# Changes to a nanobody against a Fibrella aestuarina DUF2188 domain-containing protein

Target, the DUF2188 domain-containing protein: MRQKVYTVELFSSMQKWGIQLTDSDKRFPFFEFHPTQSEAVRLAREAAAVDQQKGIVARVVVKDEQGGPEQTYTYSLGT

Starting nanobody (numbered sequentially, not by an antibody scheme): EVQLQASGGGLVQPGGSLRLSCAASGISVSRFAMSWYRQAPGKQREVVATIQSYGITNYQDSVEGRFTISRDMAKNTVYLQMNSLKPEDTAVYFCNAERQLRGPLDYWGQGTQVTVSS

All structures and binding outcomes here are computer predictions, not measurements.

## Asn58 to Val and Tyr59 to Ile

With Asn58 changed to Val and Tyr59 to Ile, predicted binding was strongly disfavoured relative to the starting design, the first reference. In the binder's CDR2, Asn58 had rested against target Phe28, which Tyr59 only grazed. The mutant could not be placed reliably on the target, and this pair alone did not show which change was responsible.

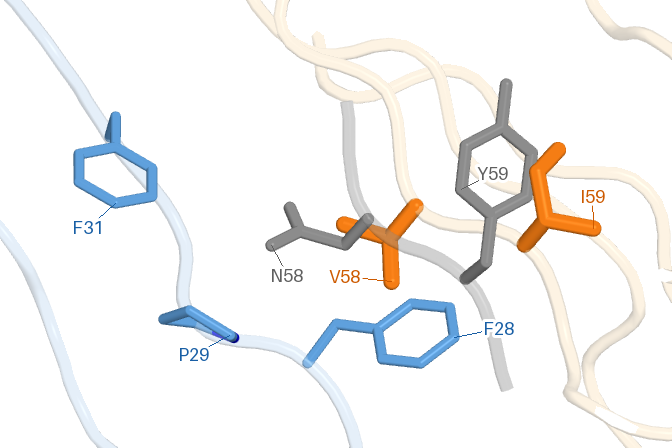
Asn58 to Val and Tyr59 to Ile near target Phe28, Pro29 and Phe31, with old side chains in gray, new ones in orange and target residues in blue. Each close-up shows one of several predicted models, with close polar atoms joined by dashes; some don't hold up in repeat predictions, and the text doesn't count them.

## Leu101 to Tyr

Applied to the reference, Leu101 to Tyr disfavoured modelled binding. This CDR3 leucine had lain against Ile19 and Glu32, both on target strands. With tyrosine the complex was uncertain, perhaps because a longer, rigid ring with a polar tip fitted poorly in the leucine's place.

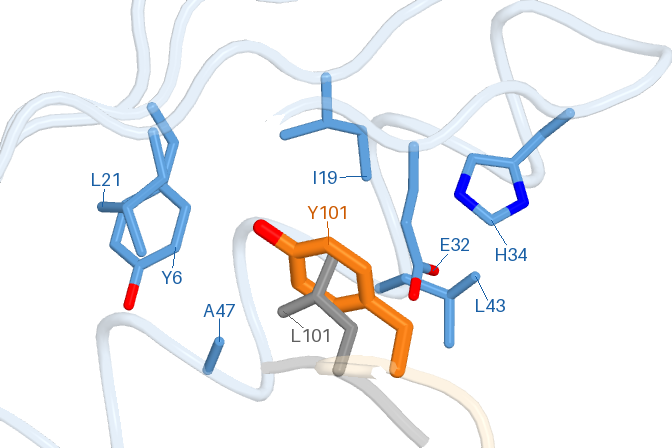
Leu101 to Tyr, with target residues including Tyr6, Ile19 and Glu32.

## Asn58 to Gly

Asn58 to Gly made the nanobody a stronger predicted binder, and this mutant became the reference. Glycine kept only a faint contact with target Phe28, and binder Gln52 stopped packing against target Phe31. These losses did not explain the gain. One possibility was that asparagine's polar amide had been a poor neighbour for an aromatic surface.

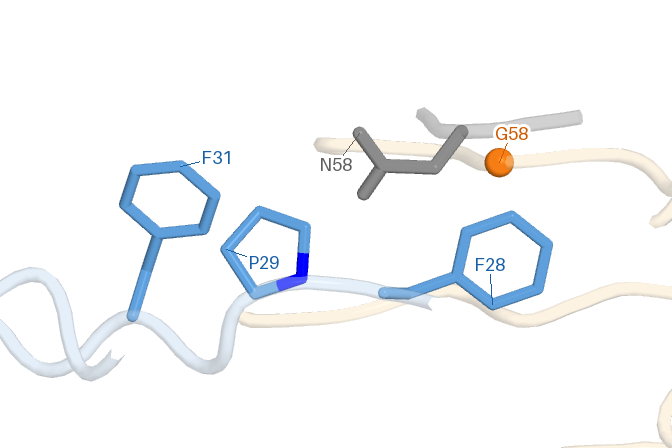
Asn58 to Gly beside target Phe28, Pro29 and Phe31.

## Leu101 to Trp and Arg102 to Met

Predicted affinity fell sharply when Leu101 became Trp and Arg102 became Met. In the reference, Leu101 touched target Tyr6, Ile19 and Glu32, while its CDR3 neighbour Arg102 formed a salt bridge with Glu32 and leaned on Leu43 of a target helix. No dependable complex emerged. The bulk of tryptophan, the loss of the positive charge, or both could have been the cause.

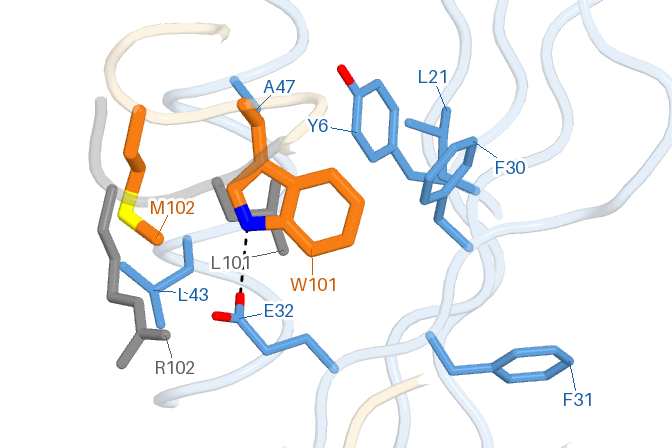
Leu101 to Trp and Arg102 to Met, with target residues including Tyr6, Glu32 and Leu43.

## Leu101 to Lys

Under Leu101 to Lys, the modelled interaction was heavily disfavoured. The leucine's contacts with target Tyr6, Ile19 and Glu32 gave way to an uncertain binding arrangement. Although the acidic Glu32 might have seemed a partner for lysine, the result suggested that this site needed compact hydrocarbon more than another charge.

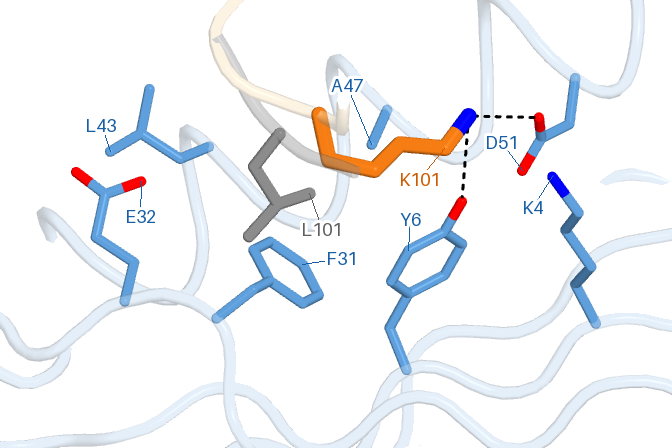
Leu101 to Lys, with target residues including Tyr6, Glu32 and Asp51.

## Glu98 to Thr and Arg102 to Leu

Together, Glu98 to Thr and Arg102 to Leu greatly weakened computed binding. Both CDR3 residues had formed salt bridges, Glu98 with target Lys26 and Arg102 with target Glu32. Neither replacement carried a charge, and the binder found no convincing placement. Losing the charge pairs was a plausible cause, though their separate worth remained unknown.

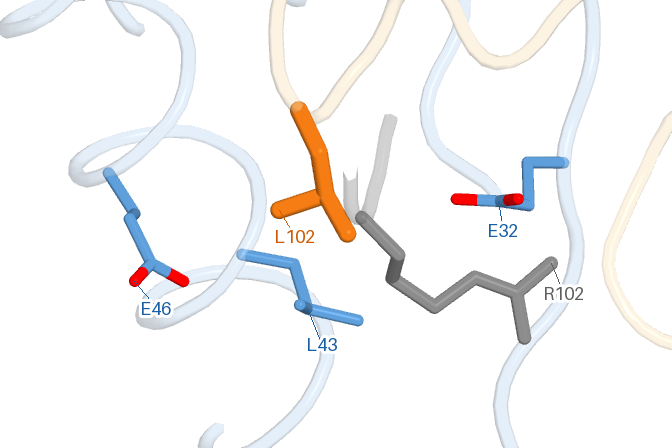
Arg102 to Leu near target Glu32, Leu43 and Glu46.

## Ile56 to Thr and Tyr59 to His

Ile56 to Thr with Tyr59 to His left the nanobody a far weaker predicted binder. Ile56, in CDR2, had packed against the target's Phe31 and Phe33, whereas Tyr59 merely brushed Phe28. The mutant complex was unreliable. A smaller, more polar residue against the two rings seemed the likelier problem, but histidine could not be excluded.

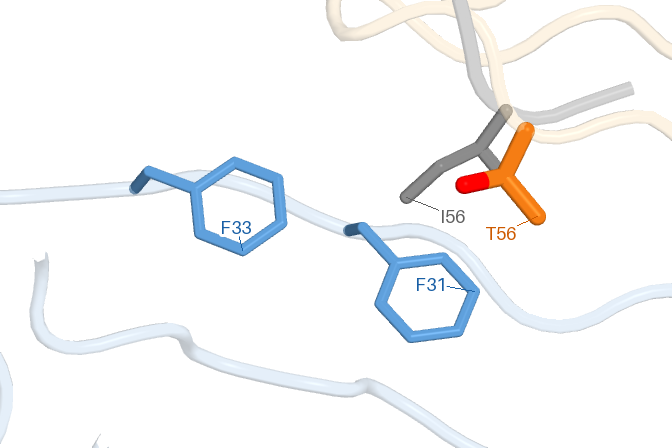
Ile56 to Thr beside target Phe31 and Phe33.

## Ile56 to Asn and Leu101 to Asp

Expected affinity dropped steeply with Ile56 to Asn and Leu101 to Asp, and no trustworthy complex was obtained. Asparagine put an amide where isoleucine had met target Phe31 and Phe33. Aspartate put a negative charge where leucine had met target Tyr6, Ile19 and the likewise negative Glu32. Either mismatch might have sufficed.

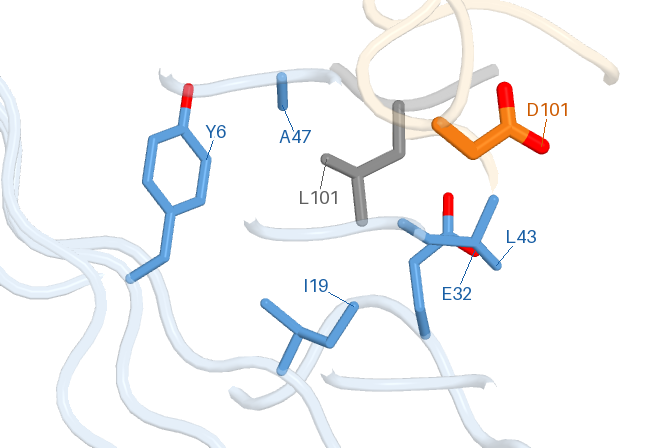
Leu101 to Asp, with target residues including Tyr6, Ile19 and Glu32.

## Ser53 to Leu and Tyr54 to Val

With Ser53 changed to Leu and Tyr54 to Val, predicted interaction was strongly disfavoured. Both CDR2 residues had touched target Phe33, and Tyr54 had also reached Met14. The mutant's position on the target was unresolved. Leucine may have crowded the serine's space, or valine may have been too short to replace the aromatic ring.

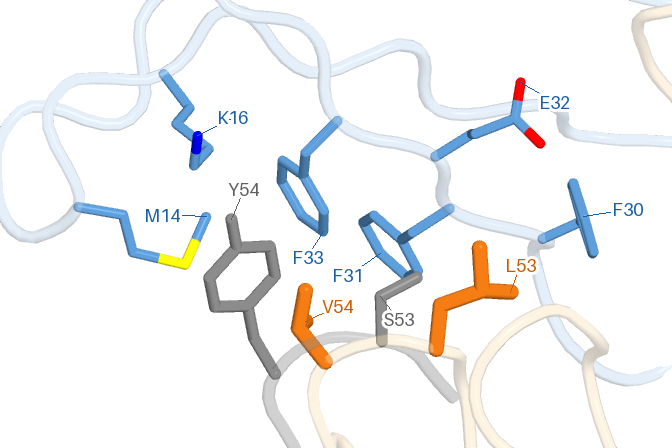
Ser53 to Leu and Tyr54 to Val, with target residues including Met14, Phe31 and Phe33.

## Ser53 to Ala

Applied alone, Ser53 to Ala was about neutral for modelled binding, so the reference stayed as it was. Alanine lay against target Phe33 just as serine had. The hydroxyl therefore appeared dispensable, with either small side chain able to serve.

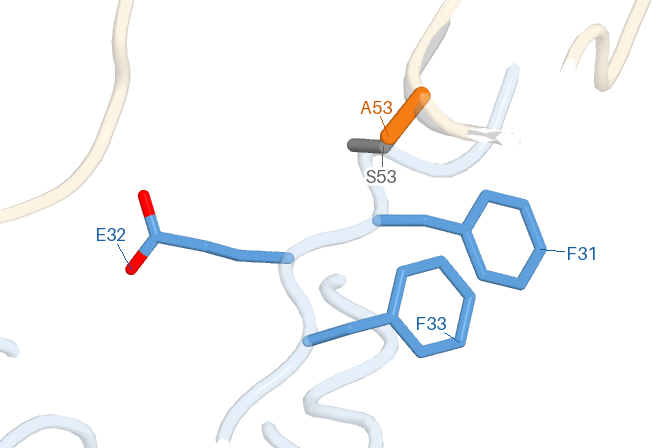
Ser53 to Ala near target Phe31, Glu32 and Phe33.

## Gln100 to Pro

Gln100 to Pro strengthened predicted binding and was carried forward in the new reference. Proline kept this CDR3 position's contacts with target Leu21 and Phe30. Binder Leu101 now reached Phe30 too, and binder Gln52 regained its packing on target Phe31. The nonpolar ring probably suited these hydrophobic partners better than an amide, and it may have stiffened the loop in a useful shape.

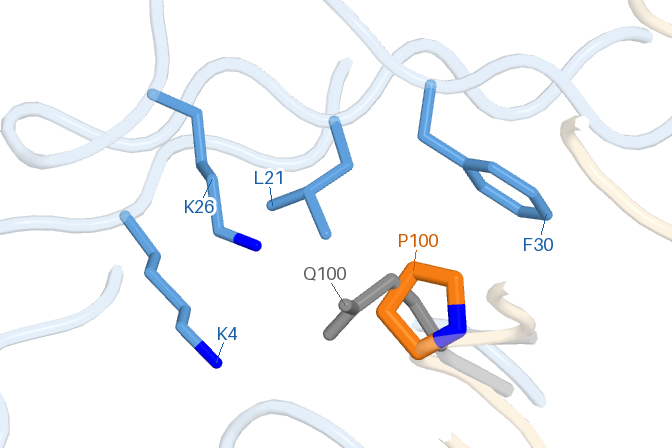
Gln100 to Pro, with target residues including Leu21, Lys26 and Phe30.

## Ile56 to Val

Computed affinity went far down with Ile56 to Val. Isoleucine had touched both Phe31 and Phe33 of the target, but valine, just one carbon smaller, held no consistent contact. Binder Tyr54 picked up target Phe31, while binder Gln52 lost target Phe30. Hydrophobicity alone was apparently insufficient here without the reach to meet the rings.

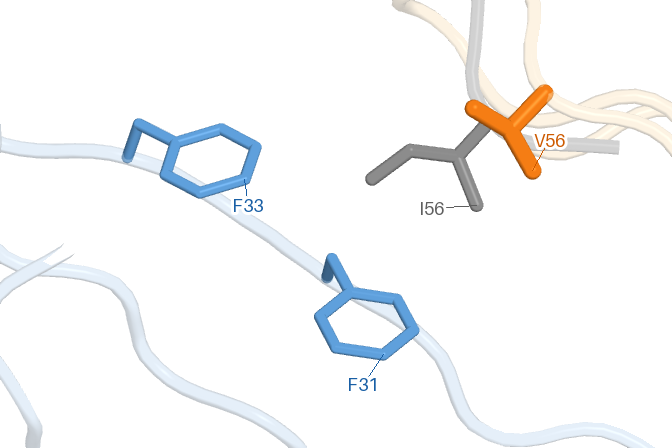
Ile56 to Val beside target Phe31 and Phe33.

## Arg102 to Tyr

Under Arg102 to Tyr, the predicted interaction was disfavoured. Tyrosine kept the contact with target Leu43, packed against Glu32 and hydrogen-bonded to Glu32 and His34, but it could not reproduce arginine's salt bridge. The charge pair seemed to be worth more than these neutral contacts.

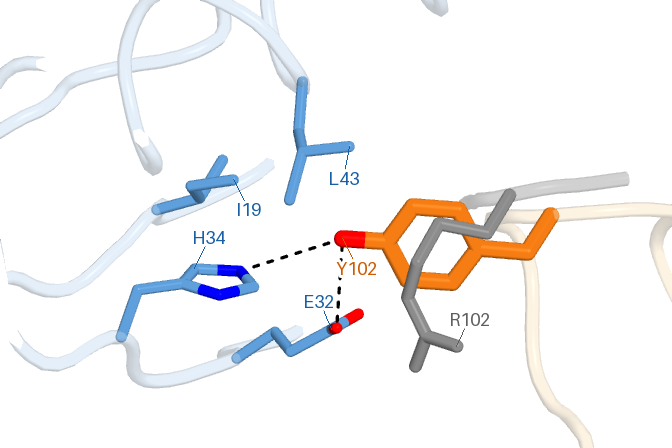
Arg102 to Tyr among target Ile19, Glu32, His34 and Leu43.

## Tyr54 to Phe and Pro100 to Val

Combining Tyr54 to Phe with Pro100 to Val severely weakened modelled binding. Tyr54 had covered target Met14 and Phe33, and Pro100 had met target Leu21 and Phe30. Both replacements were hydrophobic, yet no credible complex formed. The missing hydroxyl or the loss of proline's backbone constraint may have mattered, but the two were not separated.

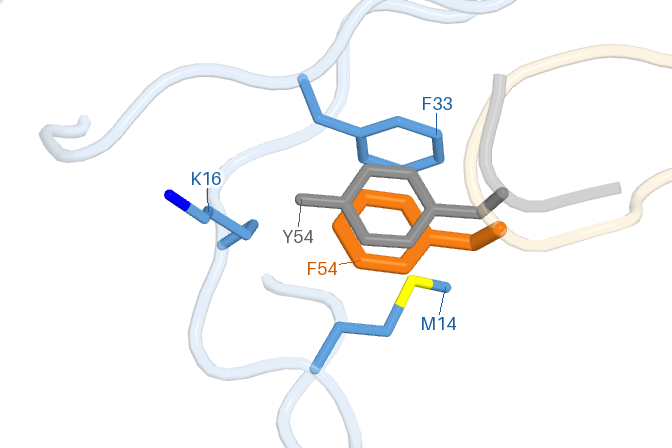
Tyr54 to Phe near target Met14, Lys16 and Phe33.

## Gly58 to Met and Pro104 to Ala

Gly58 to Met with Pro104 to Ala gave a stronger predicted binder, and both changes entered the reference. Where glycine had scarcely reached target Phe28, methionine lay across Phe28, Pro29 and Phe31, although binder Gln52 lost its packing on Phe31. In CDR3, Pro104 had grazed target Lys54, and alanine made no lasting contact. The flexible, nonpolar methionine offered the more visible explanation, but an effect of alanine on the loop remained possible.

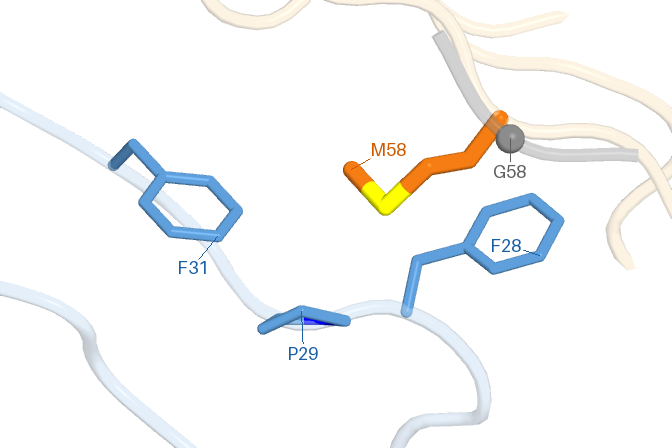
Gly58 to Met beside target Phe28, Pro29 and Phe31.

## Val29 to Ile

Predicted affinity stayed roughly level with Val29 to Ile, and the change was not kept. Neither side chain at this CDR1 position made steady contact with the target, so the extra carbon presumably had nothing to add to the interface.

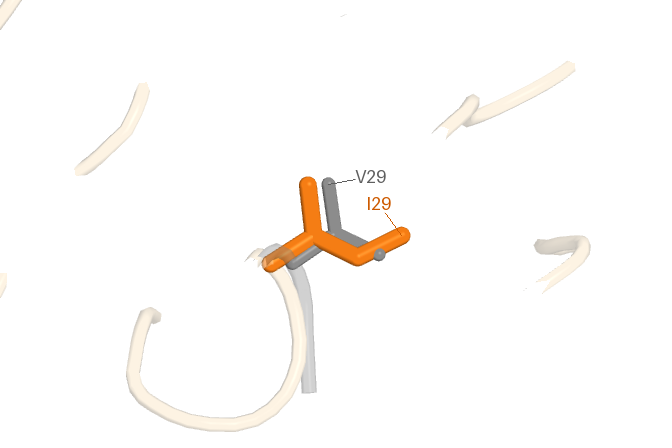
Val29 to Ile, with no target residue close enough to be drawn.

## Tyr59 to Ile

Under Tyr59 to Ile alone, the modelled interaction was essentially unaffected, and the reference kept its tyrosine. Both residues only skimmed target Phe28. This shifted suspicion for the first mutant's loss towards Asn58 to Val or the combination, although the binder had since changed at other positions.

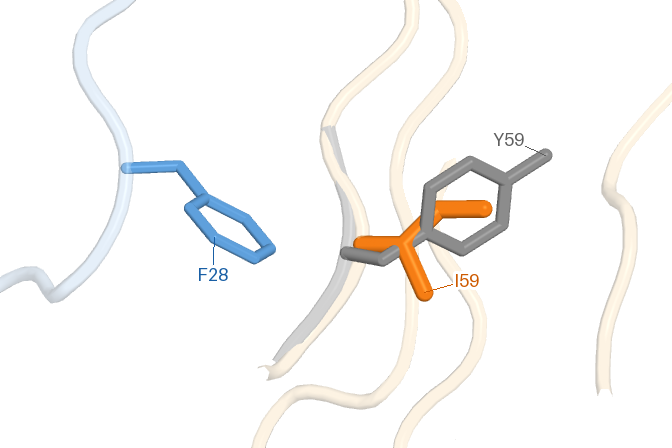
Tyr59 to Ile near target Phe28.

## Gln52 to Tyr and Tyr59 to Glu

Applied together, Gln52 to Tyr and Tyr59 to Glu strongly disfavoured computed binding. Gln52, in CDR2, had hydrogen-bonded to the target backbone at Pro29 and Phe31 and packed against Phe30, while Tyr59 had hardly touched target Phe28. The mutant could not be positioned with confidence. Tyrosine was unlikely to reproduce the amide's hydrogen bonds, though the new charge at position 59 may also have contributed.

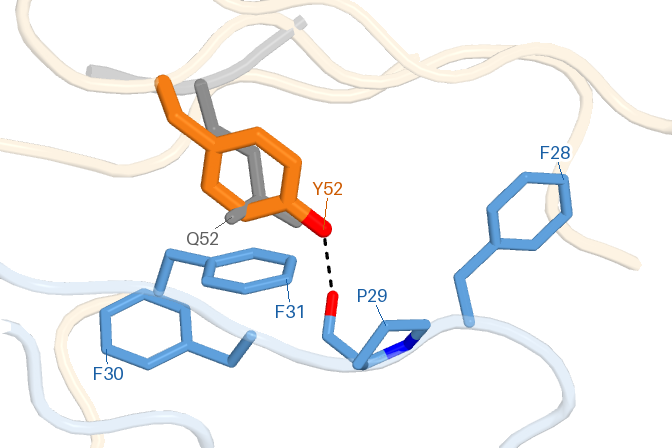
Gln52 to Tyr near target Phe28, Pro29, Phe30 and Phe31.

## Leu101 to Arg

Leu101 to Arg made the nanobody a much weaker predicted binder. Leucine had nestled among target Tyr6, Ile19, Phe30 and Glu32. Arginine instead touched Glu32 and Ala47 and formed a salt bridge with Glu32, and the binder shifted on the target. Binder Arg102 lost both its own bridge to Glu32 and its contact with target Leu43. The new charge thus appeared to displace an existing pair while giving up hydrophobic packing.

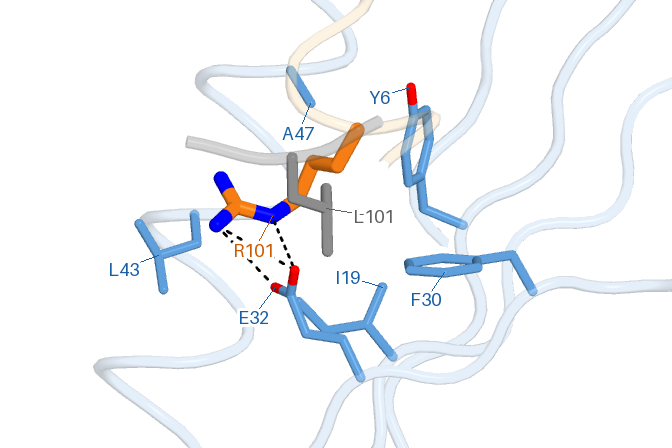
Leu101 to Arg, with target residues including Ile19, Phe30, Glu32 and Ala47.

## The final design and the target's preferences

The best design differed from the start by Asn58 to Met (by way of Gly), Gln100 to Pro and Pro104 to Ala. Its predicted binding was far better than the start's, and its interface was modelled with confidence.

Final nanobody: EVQLQASGGGLVQPGGSLRLSCAASGISVSRFAMSWYRQAPGKQREVVATIQSYGITMYQDSVEGRFTISRDMAKNTVYLQMNSLKPEDTAVYFCNAERPLRGALDYWGQGTQVTVSS

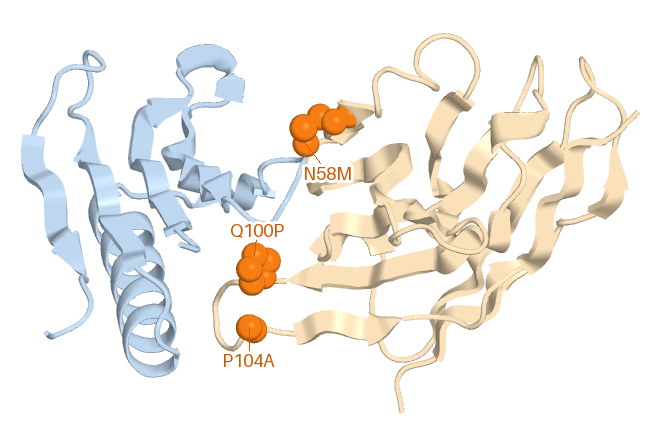
The whole final complex, with the target in pale blue, the binder in pale orange and the side chains that differ from the start as orange spheres.

The predictions favoured close nonpolar packing along the target's aromatic stretch from Phe28 to Phe33. Binder Tyr54 covered target Met14 and Phe33, Ile56 reached Phe31 and Phe33, and Met58, gained together with Ala104, spanned Phe28, Pro29 and Phe31. In CDR3, the preferred residues were proline at 100 against target Leu21 and Phe30, and leucine at 101 against Tyr6, Ile19, Phe30 and Glu32. Binder Ala33, Val47 and Thr50, never varied, added packing on target Arg27, Phe28 and Phe30.

Polar contacts completed the interface. Binder Gln52 and Ser53 hydrogen-bonded to the target backbone, Glu98 paired with target Lys26, and Arg102 paired with target Glu32. The case for keeping Arg102 was the most direct, since Gln52 and Glu98 were changed only in double mutants. Binder positions 29 and 59 tolerated isoleucine, and 53 tolerated alanine.

Above all, the predictions argued against shortening Ile56, putting a charged or bulky aromatic residue at 101, and removing the positive charge at 102. They favoured a binder that covered the target's hydrophobic surface with well-fitted side chains and kept its existing salt bridges intact.